The binder covers a small patch of KRAB-A domain-containing protein 2-like, from Polyphaga, where a loop runs into a helix. The binder itself is a helical, 90-residue minibinder.

Target sequence: MEKEEPLSDMKNRFNNRLTELVSVKSQNSQIFTKTAYMEMIKKVKNSKSKQTNKTPSDYQRLRRFDVMTIREVEKLIVPVKEDNVIKYYVHTEEIFDTLRDLHITIGHGGRNRMEKEVHSKFKNITREMIVIYLNLCMTCQKKH

Starting design: NEEEELLQRVGPAVYQRADEDPEIARVFDELGDEQFAELFEAFVAFLREEEEAGRLDDALRRFVAGEEDEEALRRLYAFFKRWLRRYRAQ

The patch runs from the target's loop residues Asn53, Lys54 and Thr55 into a helix displaying Pro56, Tyr59, Gln60 and several arginines. Every mutation is made in the binder and compared with the working design, the best so far. All structures, and all gains or losses in binding, are computed rather than measured.

## Design 1: Along the first helix

Q: Gln8 grazes target Asn53, while Gly11 and Pro12 make no steady contact. Is binding predicted to improve with glutamine 8 to asparagine, glycine 11 to alanine and proline 12 to lysine?

A: Yes, and this becomes the working design. Asn8 meets target Lys54 and Thr55, Ala11 meets Pro56 and Tyr59, and Lys12 lies against Tyr59. Replacing glycine and proline may also steady the helix, though no one mutation can claim the gain.

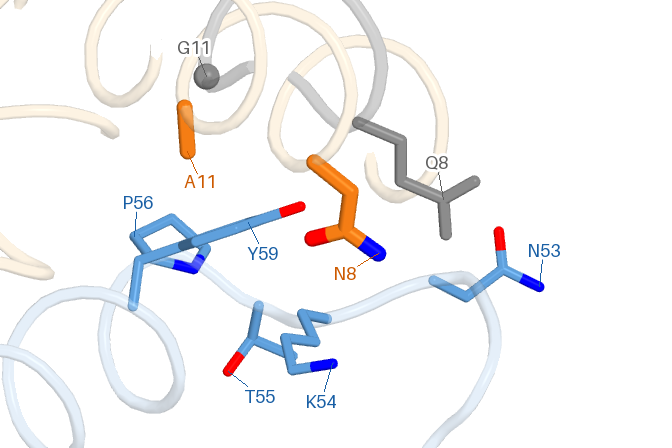
Glutamine 8 to asparagine and glycine 11 to alanine, with old side chains gray, new ones orange and target residues Asn53 through Pro56 and Tyr59 blue. In every panel, a dashed line is a polar contact in that particular model; a bond that most other predictions lack is treated as absent in the text.

## Design 2: Positions 15, 31 and 36

Q: Tyr15 contacts target Tyr59 and Arg63, Leu31's backbone hydrogen-bonds to Gln60, and Phe36 covers Pro56 and Gln60. Do tyrosine 15 to alanine, leucine 31 to aspartate and phenylalanine 36 to asparagine weaken predicted binding?

A: Yes, greatly, and no reliable bound structure emerges. Removing three bulky side chains probably strips away too much packing.

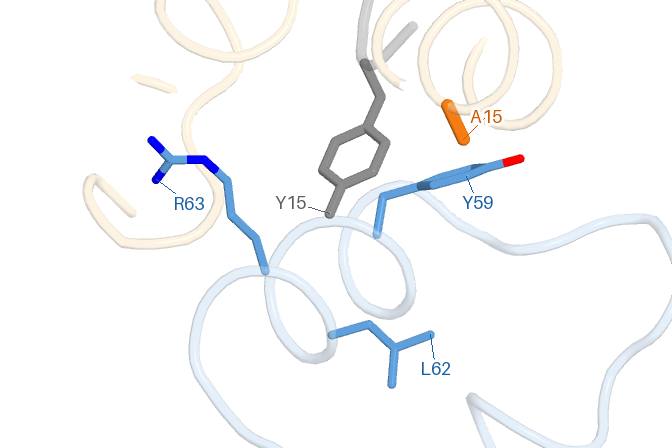
Tyrosine 15 to alanine, overlaid on the earlier pose, near target Tyr59, Leu62 and Arg63.

## Design 3: Positions 7, 15 and 28

Q: Leu7 touches target Pro56, Tyr15 touches Tyr59 and Arg63, and Phe28's backbone bonds to Gln60. Any predicted benefit from leucine 7 to alanine, tyrosine 15 to glutamate and phenylalanine 28 to leucine?

A: None. They are a major liability, leaving the binder's placement uncertain. Lost hydrophobic surface is a plausible cause.

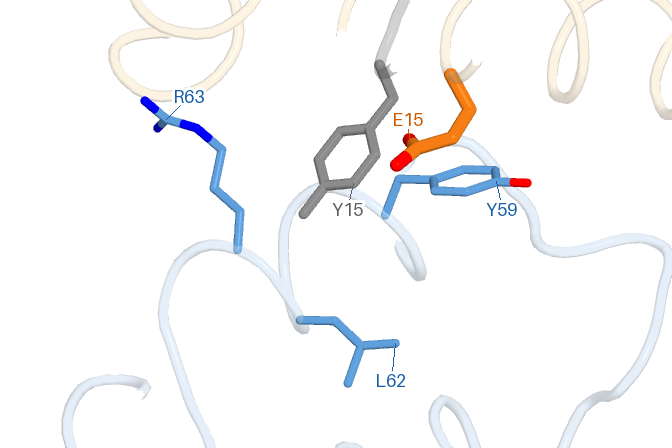
Tyrosine 15 to glutamate, overlaid on the earlier pose, near target Tyr59, Leu62 and Arg63.

## Design 4: Three charged residues

Q: Lys12 rests on target Tyr59, while Asp19 and Asp33 form salt bridges with Arg63 and Arg61. Compared with the working design, do lysine 12 to asparagine, aspartate 19 to glutamate and aspartate 33 to serine improve modelled binding?

A: No, it declines sharply. Asn12 hydrogen-bonds to target Tyr59, Glu19 keeps its bridge, and Ser33 trades its bridge for contact with Ser57. These exchanges don't explain so large a drop.

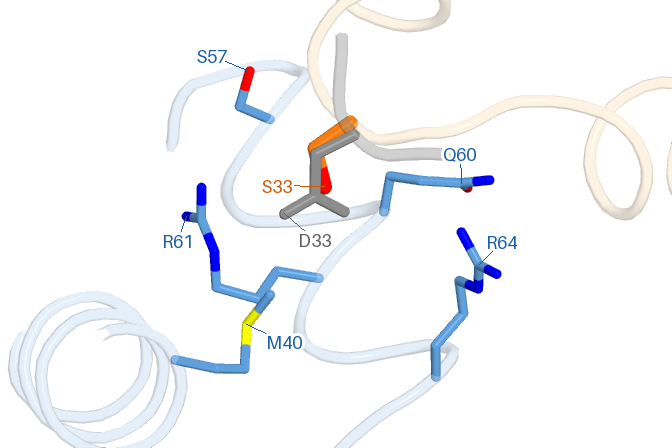
Aspartate 33 to serine, near target Ser57, Gln60, Arg61 and Arg64.

## Design 5: The third and fifth helices

Q: Phe36 covers target Pro56 and Gln60, and Arg75 has no steady contact. Is phenylalanine 36 to leucine with arginine 75 to alanine predicted to be better, worse or a tie?

A: Better, so both carry forward. Leu36 touches only target Gln60, Ala75 makes no contact, and Asp33 loses its bridge to Arg61. Binder Asn8 now reaches target Asn53, so a smaller residue at 36 may let the binder settle differently, but neither mutation is tested alone.

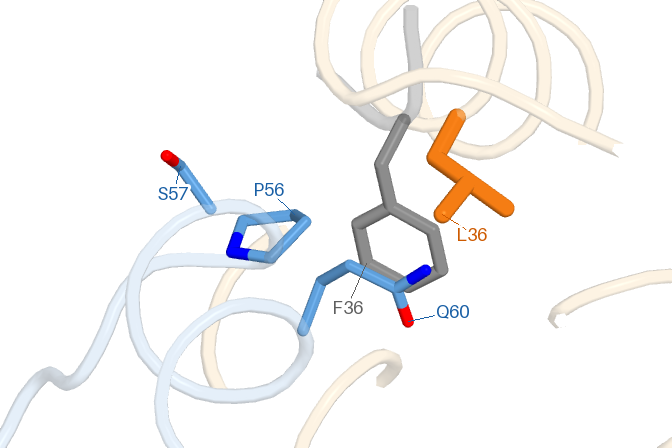
Phenylalanine 36 to leucine, near target Pro56, Ser57 and Gln60.

## Design 6: The second helix

Q: The backbones of Ala25 and Phe28 hydrogen-bond to target Arg63 and Gln60. If we change alanine 25 to tryptophan and phenylalanine 28 to lysine, do we lose predicted affinity?

A: Yes, it falls steeply, with no dependable binding position. Tryptophan may crowd a close backbone approach, and lysine brings positive charge near the target's arginines.

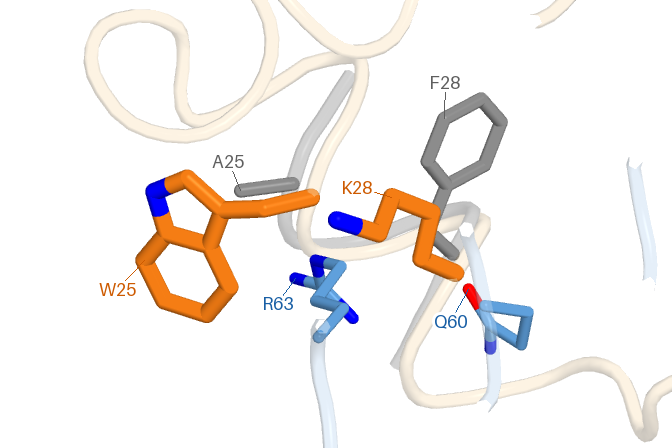
Alanine 25 to tryptophan and phenylalanine 28 to lysine, overlaid on the earlier pose, near target Gln60 and Arg63.

## Design 7: Positions 5, 29 and 36

Q: Glu5 brushes target Asn53, Asp29 bridges to Arg63, and Leu36 touches Gln60. Is binding predicted to improve with glutamate 5 to proline, aspartate 29 to glutamate and leucine 36 to phenylalanine?

A: No, it worsens. Pro5 still brushes target Asn53 and Phe36 regains Pro56, but Glu29 loses the salt bridge. That pairing may depend on aspartate's shorter reach.

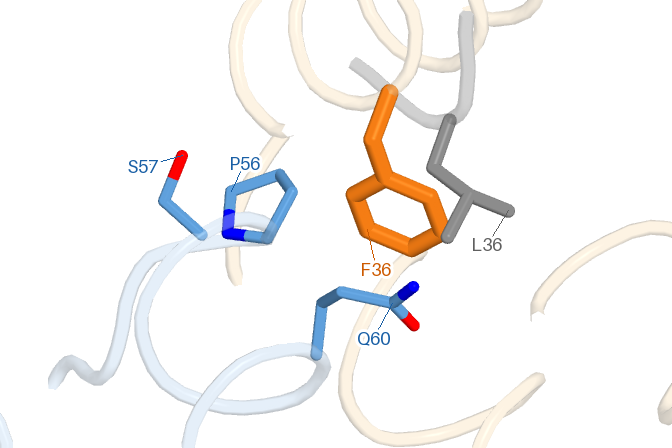
Leucine 36 to phenylalanine, near target Pro56, Ser57 and Gln60.

## Design 8: Across three helices

Q: Asn8 lies along the target's loop, Phe28's backbone bonds to Gln60, and Phe40 touches Pro56. Do asparagine 8 to glutamine, phenylalanine 28 to lysine and phenylalanine 40 to methionine make a weaker predicted binder?

A: Yes, far weaker, with no trustworthy model of the complex. Losing two aromatic rings could disturb both the interface and the binder's core.

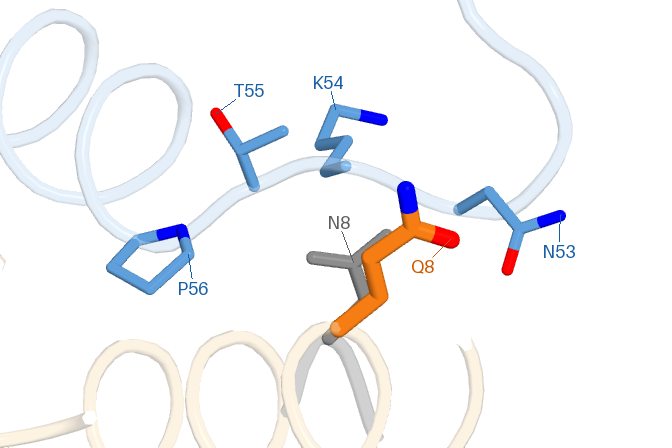
Asparagine 8 to glutamine, overlaid on the earlier pose, near target Asn53 through Pro56.

## Design 9: Position 15 alone

Q: Tyr15 now sits against target Tyr59, Gln60 and Arg63, and hydrogen-bonds to Gln60. Any predicted benefit from tyrosine 15 to aspartate?

A: None, and the cost is large. Asp15 still touches target Tyr59 and gains a salt bridge to Arg63, but loses Gln60. Binder Asn8 also slips off target Lys54 and Thr55. A charge pair apparently cannot replace the broad ring and its hydroxyl.

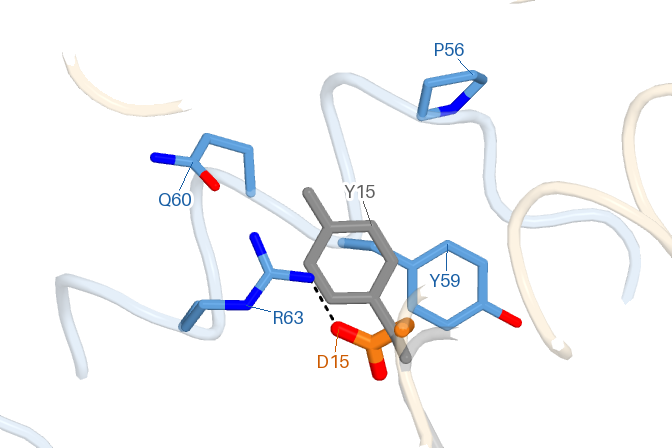
Tyrosine 15 to aspartate, near target Pro56, Tyr59, Gln60 and Arg63.

## Design 10: Position 49

Q: Glu49, in the third helix, has no steady target contact. Does glutamate 49 to glutamine improve modelled binding over the working design?

A: No, the two are on a par, and the working design stays. Gln49 makes no contact either, so this charge seems to matter little.

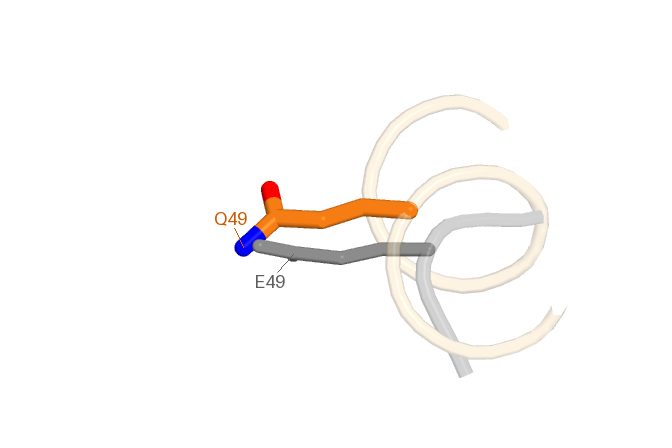
Glutamate 49 to glutamine, with no target residue close enough to draw.

## Design 11: Position 18

Q: Ala18, in the first helix, has no steady target contact. Does the prediction make alanine 18 to valine better, worse or a tie?

A: Better, and this becomes the working design. Val18 only skims target Arg63, while binder Leu36 gains contact with target Pro56. The extra bulk may snug up neighboring packing.

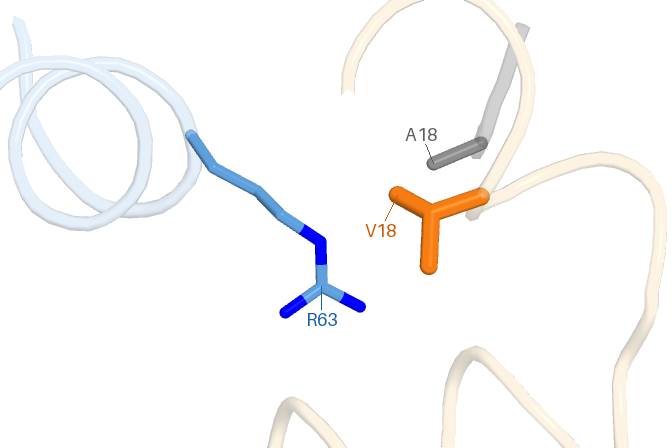
Alanine 18 to valine, near target Arg63.

## Design 12: Positions 8 and 12

Q: Asn8 touches target Asn53, Lys54 and Thr55, hydrogen-bonding to Asn53's backbone, and Lys12 rests on Tyr59. Do asparagine 8 to glutamine and lysine 12 to leucine cost predicted affinity?

A: Yes, it falls. Leu12 keeps target Tyr59, but Gln8 touches only Asn53, without the hydrogen bond. The shorter amide seems to fit the loop better.

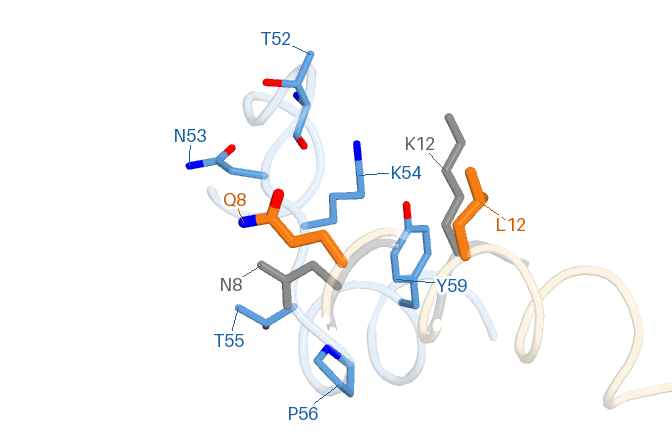
Asparagine 8 to glutamine and lysine 12 to leucine, near target Thr52 through Pro56 and Tyr59.

## Design 13: Returning to 7, 15 and 28

Q: Leu7 touches target Pro56, Tyr15 spans Tyr59, Gln60 and Arg63, and Phe28's backbone bonds to Gln60. Is binding predicted to improve with leucine 7 to methionine, tyrosine 15 to glycine and phenylalanine 28 to glutamine?

A: No, it is worse. Met7 and Gln28 preserve their contacts, but Gly15 merely grazes target Arg63. The missing ring is the likeliest cause.

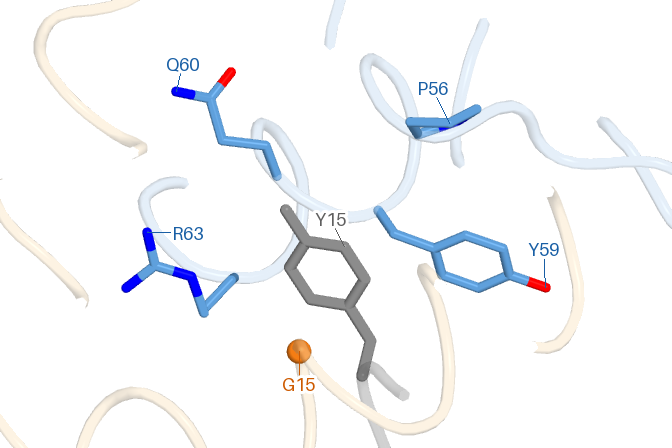
Tyrosine 15 to glycine, near target Pro56, Tyr59, Gln60 and Arg63.

## Design 14: Two alanines

Q: Ala11 sits against target Pro56 and Tyr59, and Ala25's backbone bonds to Arg63. Do alanine 11 to leucine and alanine 25 to valine weaken predicted binding?

A: Yes. Leu11 keeps both partners, but binder Leu7 leaves target Pro56, and Val25 loses the backbone bond. Larger side chains may prop the surfaces apart.

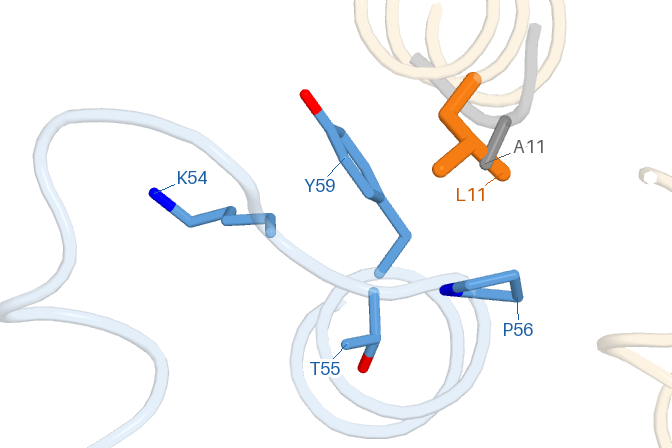
Alanine 11 to leucine, near target Lys54, Thr55, Pro56 and Tyr59.

## Design 15: Around the target's tyrosine

Q: Lys12 and Tyr15 both touch target Tyr59, and Tyr15 also reaches Gln60 and Arg63. Any predicted benefit from lysine 12 to valine and tyrosine 15 to aspartate?

A: None. The pair is a severe liability, with no convincing bound arrangement. Asp15 does heavy damage alone in design 9, so valine's share is unclear.

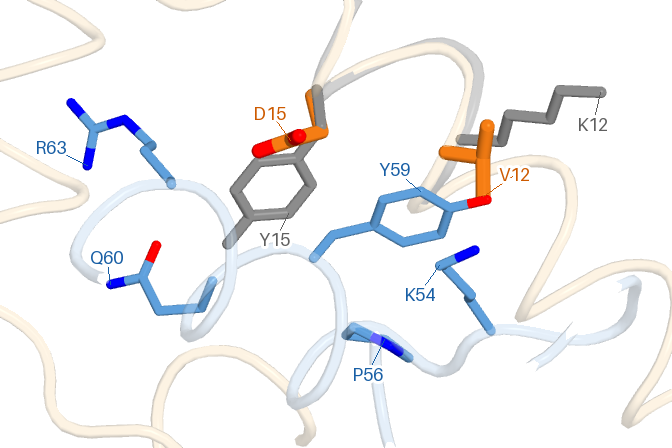
Lysine 12 to valine and tyrosine 15 to aspartate, overlaid on the earlier pose, near target Pro56, Tyr59, Gln60 and Arg63.

## Design 16: Around the target's Arg63

Q: Ala25's backbone and Asp29's carboxylate both hold target Arg63. Do alanine 25 to valine and aspartate 29 to histidine improve modelled binding over the working design?

A: No, it declines. Val25 only brushes target Arg63, and His29 lies against Arg64 instead. Losing both holds on one arginine probably outweighs binder Asp33's restored bridge to target Arg61.

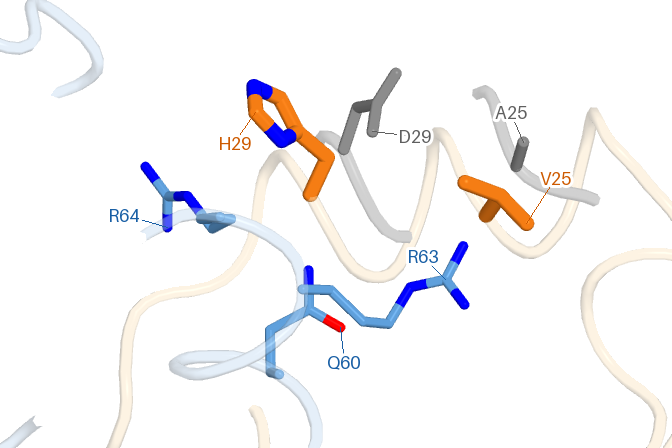
Alanine 25 to valine and aspartate 29 to histidine, near target Gln60, Arg63 and Arg64.

## Design 17: Three hydrophobic residues

Q: Val18 skims target Arg63, Phe28's backbone bonds to Gln60, and Leu36 touches Pro56 and Gln60. Are valine 18 to glycine, phenylalanine 28 to leucine and leucine 36 to phenylalanine predicted to be better, worse or a tie?

A: Much worse. All three positions keep their contacts, yet binder Tyr15 loses target Gln60 and meets Leu62. Altered packing around the tyrosine may have shifted it.

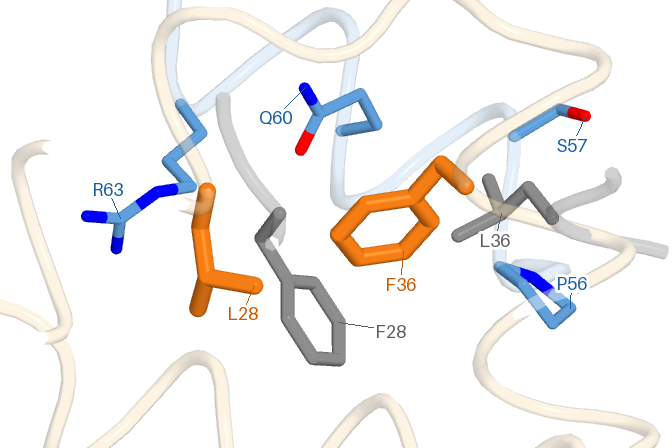
Phenylalanine 28 to leucine and leucine 36 to phenylalanine, near target Pro56, Ser57, Gln60 and Arg63.

## Design 18: Positions 12 and 15

Q: Lys12 rests on target Tyr59, and Tyr15 spans Tyr59, Gln60 and Arg63. If we change lysine 12 to leucine and tyrosine 15 to glutamine, do we lose predicted affinity?

A: Yes, a great deal. Both still touch target Tyr59, and Gln15 hydrogen-bonds to Gln60's backbone, but it misses Arg63. A flexible amide seems a poor substitute for the ring.

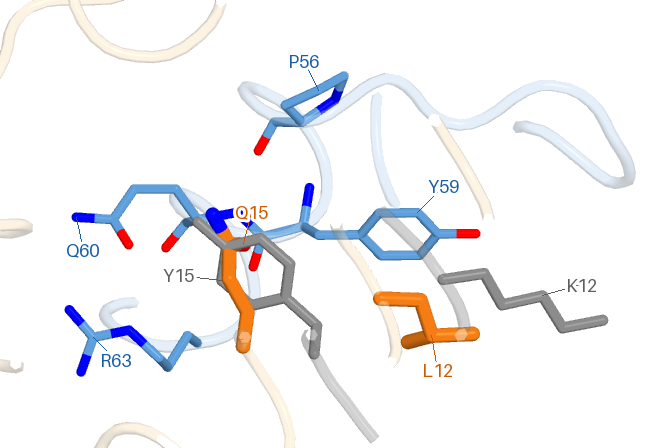
Lysine 12 to leucine and tyrosine 15 to glutamine, near target Pro56, Tyr59, Gln60 and Arg63.

## Design 19: Around the target's proline

Q: Leu7 and Ala11 both touch target Pro56, and Ala11 also meets Tyr59. Is binding predicted to improve with leucine 7 to isoleucine and alanine 11 to glutamate?

A: No, it is far worse, and the binder cannot be reliably placed. Glutamate likely forces bulk and charge into a tight, nonpolar spot, though isoleucine may contribute.

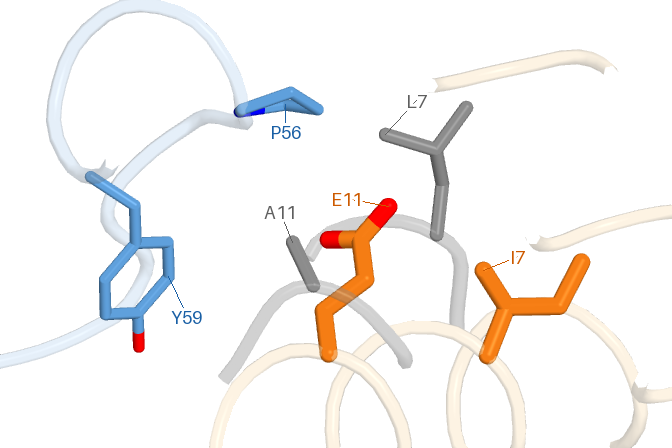
Leucine 7 to isoleucine and alanine 11 to glutamate, overlaid on the earlier pose, near target Pro56 and Tyr59.

## What this target wants

The best overall is design 11, which adds Asn8, Ala11, Lys12, Val18, Leu36 and Ala75 to the starting design. It is predicted to bind far better than the start, with a confidently modelled interface.

Final design: NEEEELLNRVAKAVYQRVDEDPEIARVFDELGDEQLAELFEAFVAFLREEEEAGRLDDALRRFVAGEEDEEALRALYAFFKRWLRRYRAQ

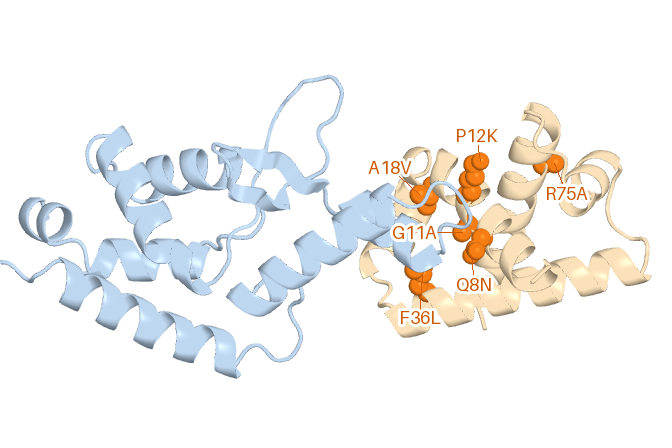
The whole final complex, with the target pale blue, the binder pale orange and side chains that differ from the start as orange spheres.

The predictions favor nonpolar cover for target Pro56, from binder Leu7, Ala11, Leu36 and Phe40. They favor a short amide at binder position 8 for the target's loop, Lys12 against target Tyr59, and most clearly a tyrosine at 15 spanning target Tyr59, Gln60 and Arg63. Around target Arg63, they favor binder aspartates at 19 and 29, valine at 18 and a small residue at 25, with Phe28 retained for the neighboring turn that holds target Gln60.

Only Tyr15 and Val18 among these are backed by single mutations, so the rest is more tentative. The predictions argue against enlarging binder positions 11 or 25, putting charge at 11 or 28, and trading the ring at 15 for a salt bridge.